Client: The target is a nucleotidyltransferase domain-containing protein from Clostridia.

Target sequence: MALPYTLDQLQARLIPVFSRNRVRRATLFGSYSQGKATAQSDVDLLVDSGLHGLQFFGLLEDVCSSLECKVDLTDVKDVIPNSKIDQEIQRTGVLIYEQ

Starting nanobody, numbered sequentially: EVQLVESGGGLVQPGGSLRLSCAASGFTFDRGITAWFRQAPGKEREGVSGISSSRKRTYYADSVKGRFTISSDNAKNTVYLQMNSLRPEDTAVYYCARIEPGSGRATSLSDFDYWGKGTLVTVSS

Consultant: All structures and outcomes here come from computation, and none from measurement.

Client: Is I33L+R57K predicted to be harmful or helpful?

Consultant: Harmful, apparently. In the reference, our starting design, CDR1's Ile33 rests on target Phe57, Gly58 and Glu61, and CDR2's Arg57 lies along target Phe57, Leu60 and Cys64. The variant has no reliable pose. Both changes are conservative, so shape may matter on this helix.

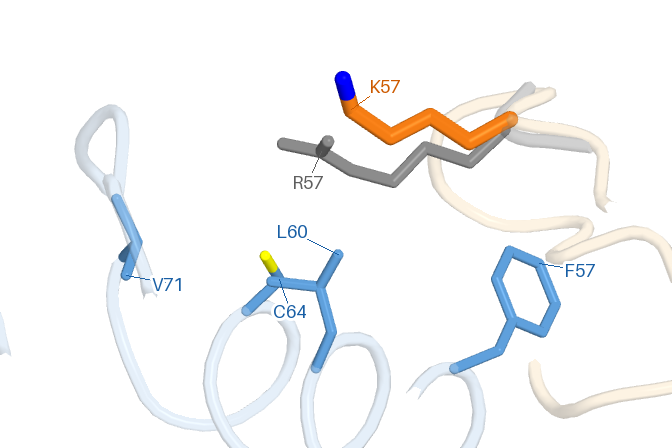
R57K overlaid on the earlier pose near target Phe57, Leu60 and Cys64, with the old side chain gray, the new orange and target residues blue. The close-ups each come from a single predicted structure, whose polar contacts are dashed; the description keeps to bonds found in a majority of the models.

Client: Does S52L+R105Q make a better or a worse binder?

Consultant: A worse one, as modelled. Binder Ser52 in CDR2 sits against target Glu61, while CDR3's Arg105 only grazes target Arg20 and Asn21. The variant cannot be placed with confidence; leucine may crowd the glutamate.

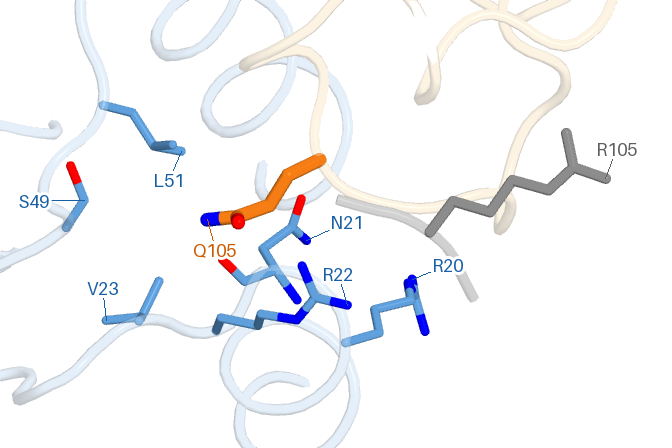
R105Q overlaid on the earlier pose near target Arg20, Asn21 and Arg22.

Client: Does R31L+G50R compromise predicted binding relative to the reference?

Consultant: Yes, it does. CDR1's Arg31 leans on target Ser65, and CDR2's Gly50 skims target Leu54 and Phe57. No dependable pose emerges. A bulky charge could fit poorly beside those hydrophobic residues, though either change may be responsible.

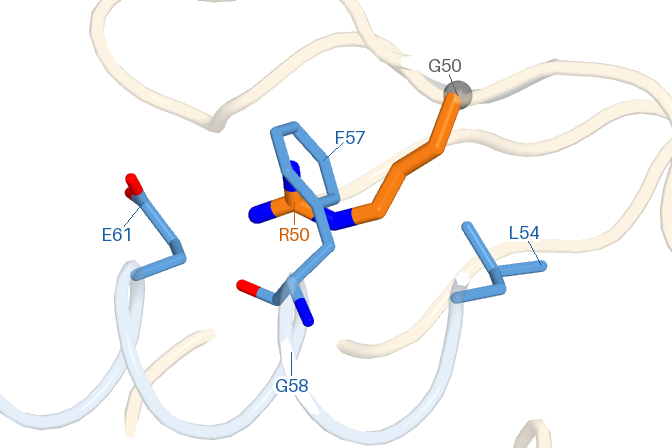
G50R overlaid on the earlier pose near target Leu54 and Phe57.

Client: Is predicted binding diminished in the S52K+G104Y variant?

Consultant: Yes, diminished. Lysine at binder position 52 might seem a good partner for target Glu61, but the pose becomes uncertain. CDR3's Gly104 only brushes target Arg20, so any cost of tyrosine could lie in loop flexibility.

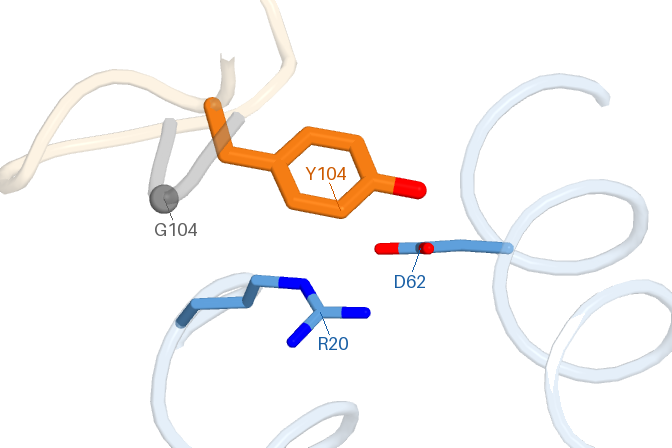
G104Y overlaid on the earlier pose near target Arg20 and Asp62.

Client: True or false: R31N+A35V+Y59T would favor binding.

Consultant: False; it is predicted to disfavor it, with no trustworthy pose. Besides altering Arg31, it enlarges the binder's Ala35, which meets target Leu54, and removes CDR2's Tyr59 ring from target Gly53, Leu54 and Phe57. Threonine probably covers that patch less well.

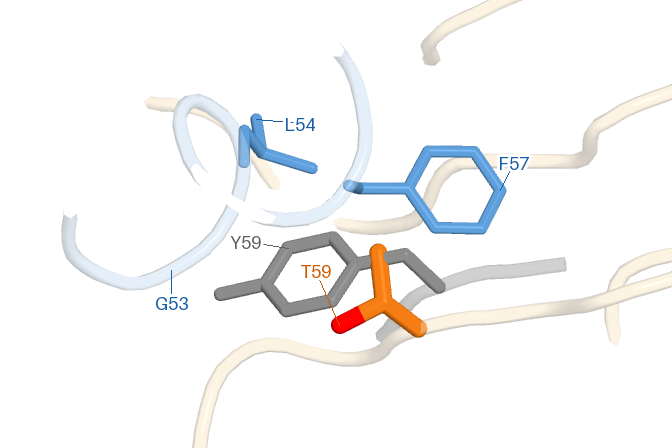
Y59T with target Gly53, Leu54 and Phe57.

Client: Is G32E+I51V+R105D harmful or helpful?

Consultant: Neither, the prediction suggests. Binder positions 32 and 105 lose their faint contacts, and Val51 grazes target Phe57 as isoleucine did. Binder Arg55, Pro101 and Gly102 gain contacts with target Glu61, Asp62 and Asn21 respectively, without net benefit. The reference stays.

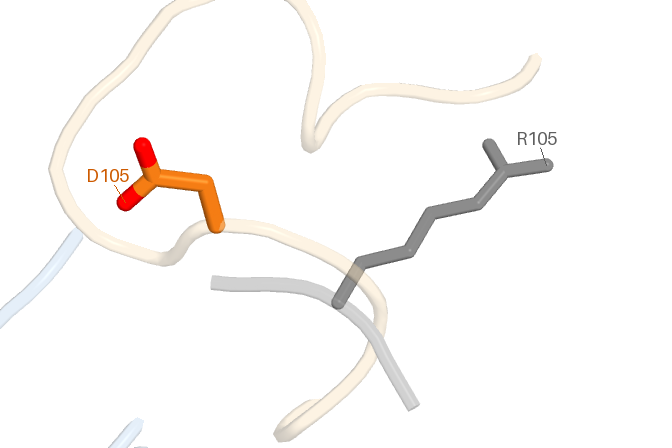
R105D with the old binder overlaid on the new pose and no target residue close enough to draw.

Client: Would P101R+R105D give a better or a worse binder?

Consultant: Neither; predicted binding stays comparable. CDR3's Pro101 has no steady contact, whereas arginine forms a salt bridge with target Asp62 and a hydrogen bond to Asn21. It also approaches target Arg20, whose like charge may cancel the gain. Binder Asp105 merely brushes Arg20.

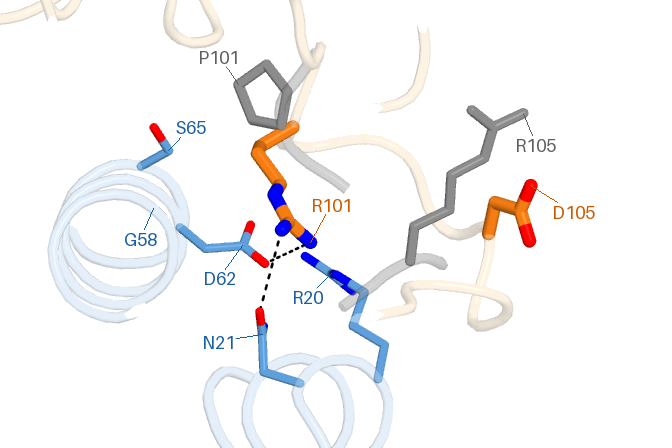
P101R+R105D with target Arg20, Asn21 and Asp62.

Client: Does R31H+R55Q+Y59M compromise binding?

Consultant: Yes, according to the prediction, and the pose is unresolved. Binder Arg55 in CDR2 has no steady contact to lose, but Arg31 and Tyr59 do. Flexible methionine may be a poor substitute for a flat ring over target Leu54 and Phe57.

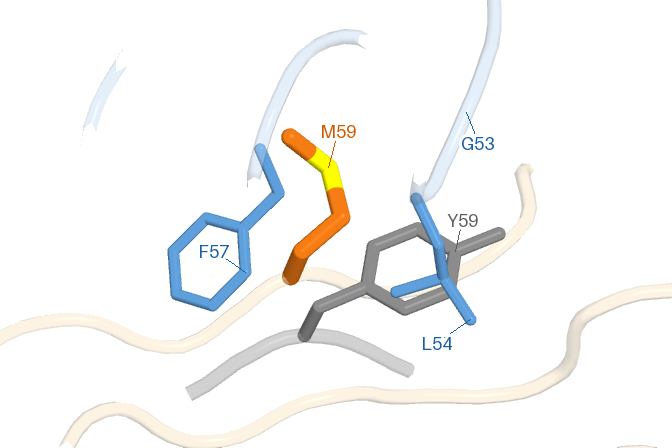
Y59M with target Gly53, Leu54 and Phe57.

Client: Is binding diminished with I33Y+G104E?

Consultant: Yes, in the model, which finds no convincing pose. Binder Ile33 fits against the target helix at Gly58, where tyrosine may be too large. Binder Gly104 is also replaced again, so the causes cannot be separated.

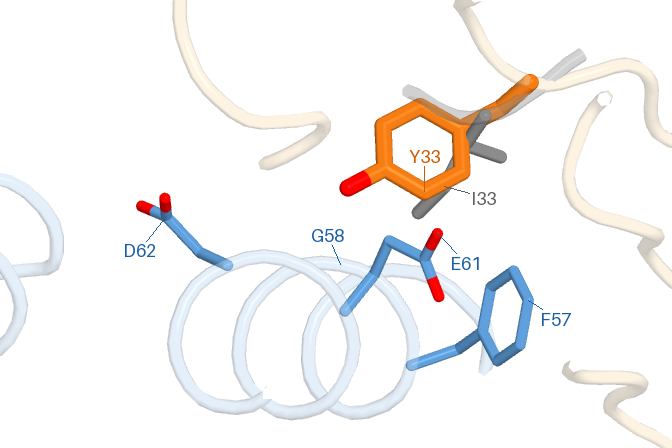
I33Y with target Phe57, Gly58 and Glu61.

Client: True or false: R55F+R57Y+I99R would favor binding.

Consultant: True, as predicted, and this becomes the reference. Binder Phe55 settles against target Cys64, Cys69 and Lys70, where arginine had no steady hold. Binder Tyr57 keeps the contacts with target Phe57, Leu60 and Cys64 and adds a hydrogen bond to Val71's backbone.

In CDR3, Arg99 replaces an unengaged isoleucine, forming a salt bridge with target Asp62 and a hydrogen bond to Gly58's backbone. Binder Gly32 gains a backbone hydrogen bond to target Glu61, which binder Ser52 now hydrogen-bonds rather than rests against. All three changes plausibly contribute.

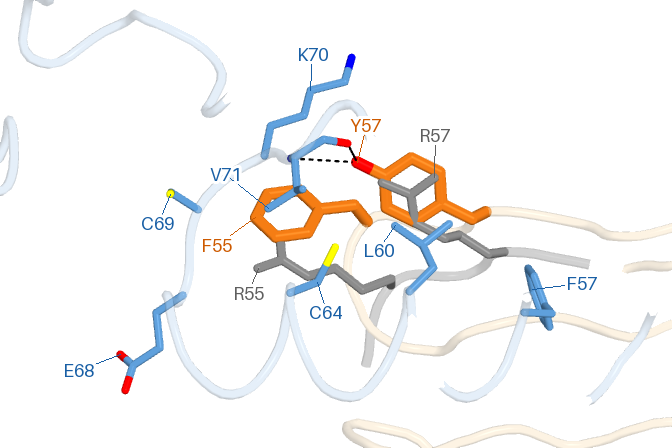
R57Y+R55F with target Phe57, Leu60, Cys64, Cys69, Lys70 and Val71.

Client: Is S52L+F55I harmful or helpful?

Consultant: Very harmful, the prediction says, leaving no credible pose. Leucine cannot make binder Ser52's hydrogen bond to target Glu61, and isoleucine lacks the ring that covers target Cys64, Cys69 and Lys70. Either loss could matter.

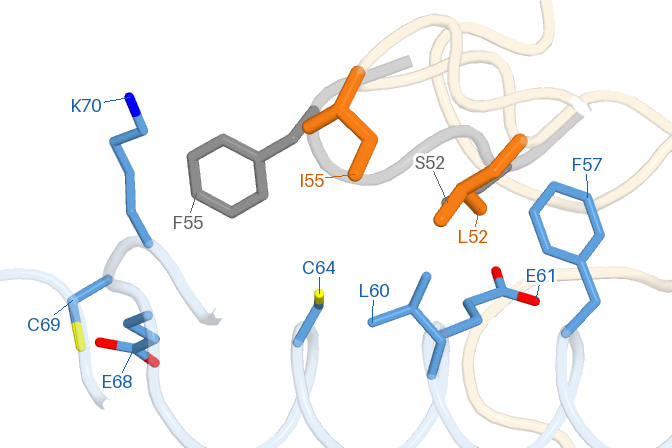
S52L+F55I with target Glu61, Cys64, Cys69 and Lys70.

Client: Does R99Y+S108G make the binder better or worse?

Consultant: Neither; it is computed to be comparable. Binder Tyr99 touches and hydrogen-bonds target Asp62, so a salt bridge seems dispensable there. CDR3's position 108 loses a faint contact with target Gln55, and binder Phe112 leaves target Leu54. The reference keeps Arg99.

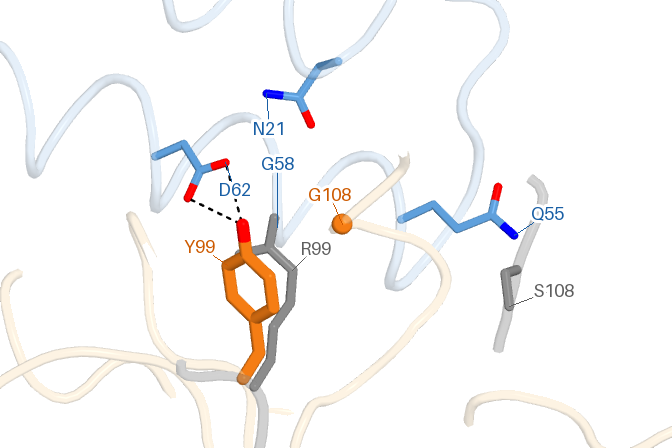
R99Y+S108G with target Gln55, Gly58 and Asp62.

Client: Does F55Y+A106Q compromise binding?

Consultant: No, it is predicted to roughly match the reference, which stays. Yet binder Tyr55 loses phenylalanine's contacts, and CDR3's Gln106 loses alanine's contact with target Leu51. The contacts do not explain this tolerance.

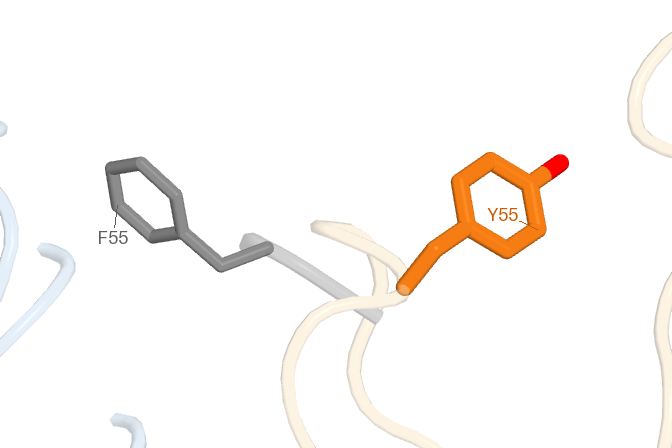
F55Y with the old binder overlaid on the new pose and no target residue close enough to draw.

Client: Is binding diminished in the R31Y+T107H variant?

Consultant: No; predicted binding is greatly enhanced, making this the reference. Binder Arg31 by now only grazes target Glu61 and Ser65, whereas tyrosine spreads across Cys64, Ser65 and Glu68. CDR3's His107 turns threonine's light touch on target Arg22 into a hydrogen bond. Binder Ser54 gains a backbone hydrogen bond to target Glu61 as Ser52 loses its bond. Firmer contacts in both loops may explain the gain.

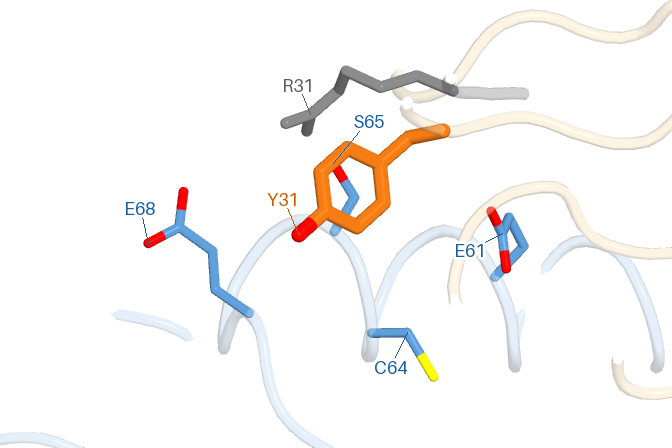
R31Y with target Cys64, Ser65 and Glu68.

Client: True or false: Y31T+R105S would favor binding.

Consultant: False; the model has it disfavoring binding. Binder Thr31 just reaches target Glu61, giving up the ring's contacts, and binder Ser54 loses its backbone bond. Binder Ser105 remains peripheral. New contacts from binder Phe55 to target Glu68 and binder His107 to target Asn21 apparently cannot compensate. Losing the ring is the likelier cause.

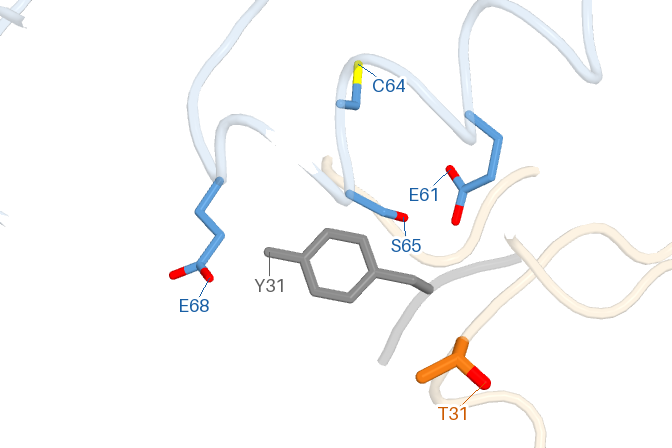
Y31T with target Glu61, Cys64, Ser65 and Glu68.

Client: Is S52R+S108T harmful or helpful?

Consultant: Very harmful, in the prediction. Binder Arg52 trades serine's contact with target Phe57 for a salt bridge to Glu61. However, binder Tyr31 loses target Cys64, Ile33 loses target Gly58, and Ser54 loses its backbone bond. Binder Thr108 has no steady contact. The long arginine may displace its neighbors.

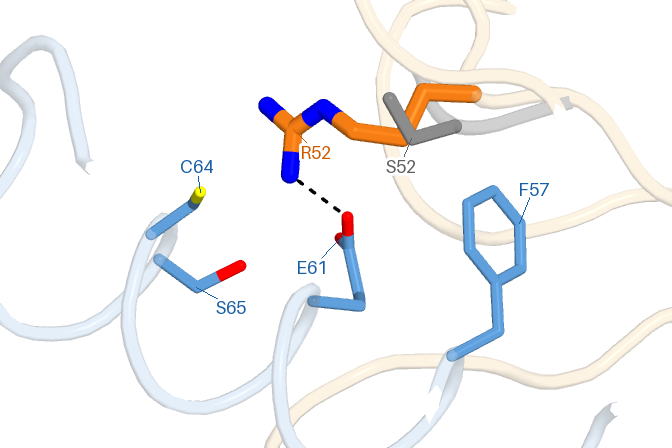
S52R with target Phe57, Glu61 and Cys64.

Client: Does S54R+S108G give a better or a worse binder?

Consultant: A better one, as modelled, and it becomes the reference. CDR2's Arg54 gives up serine's hydrogen bonds to target Glu61 and finds no steady partner. Binder Tyr31, Ile33 and Ser52 also shed contacts. In CDR3, though, the backbones of Gly108 and Gly102 now hydrogen-bond target Gln55 and Arg20 respectively. Glycine may let the loop settle, but it brought no gain alongside R99Y, so context seems to matter.

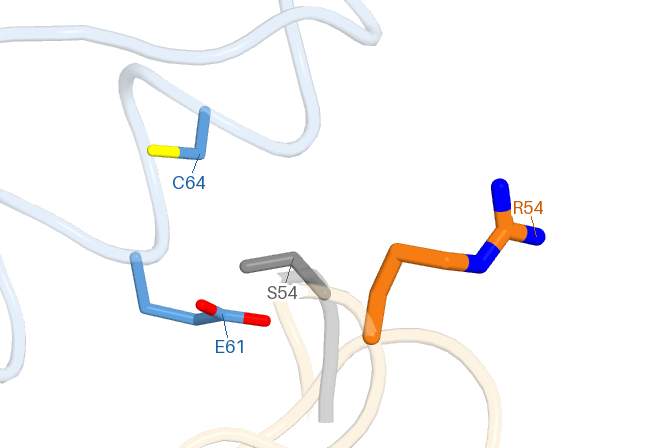
S54R with target Glu61 and Cys64.

Client: Does I33L+D111F compromise binding?

Consultant: Yes, severely, by the prediction. Binder Leu33 keeps target Phe57 but loses Glu61. CDR3's Phe111 presses on target Gln55 and Gly58, where aspartate only brushed Gln55. Binder Arg99 loses its hold on Gly58, and Phe112 loses target Leu54, suggesting that the new ring intrudes. Binder Tyr31 regains target Cys64 and Glu68, apparently not enough.

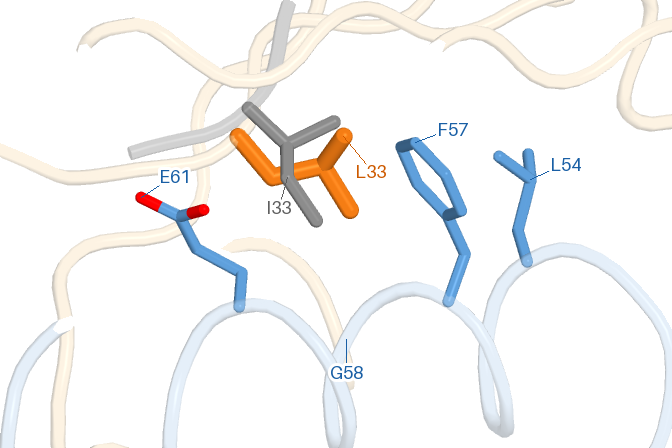
I33L with target Leu54, Phe57, Gly58 and Glu61.

Client: Which design is best overall, and what does this target want?

Consultant: The best carries R31Y+S54R+R55F+R57Y+I99R+T107H+S108G. It is predicted to bind far better than the start, with a confidently modelled interface.

Final sequence: EVQLVESGGGLVQPGGSLRLSCAASGFTFDYGITAWFRQAPGKEREGVSGISSRFKYTYYADSVKGRFTISSDNAKNTVYLQMNSLRPEDTAVYYCARREPGSGRAHGLSDFDYWGKGTLVTVSS

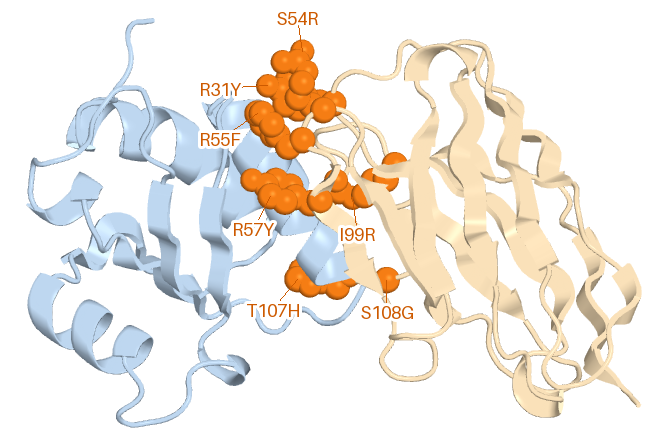
The final complex, with the target pale blue, the binder pale orange and side chains differing from the start as orange spheres.

Consultant: The predictions favor hydrophobic cover for the target helix: binder Ala35, framework Phe37 and Phe112 around target Leu54, with Ile33 and Tyr59 on target Phe57. They favor aromatics further along: binder Tyr31 at target Ser65, Phe55 beside target Cys64 and Cys69, and Tyr57 reaching the backbone of target Val71.

Target Asp62 suits a hydrogen-bond donor at binder position 99, arginine or tyrosine. Binder glycines 32, 102 and 108 supply backbone bonds to target Glu61, Arg20 and Gln55 respectively.

The predictions argue against enlarging binder Ser52, replacing Ile33, Tyr59 or Gly104, or placing bulk at 50 or 111, although every such change came with others. An added salt bridge is no guarantee of improvement, especially beside a like charge or at the expense of neighboring contacts.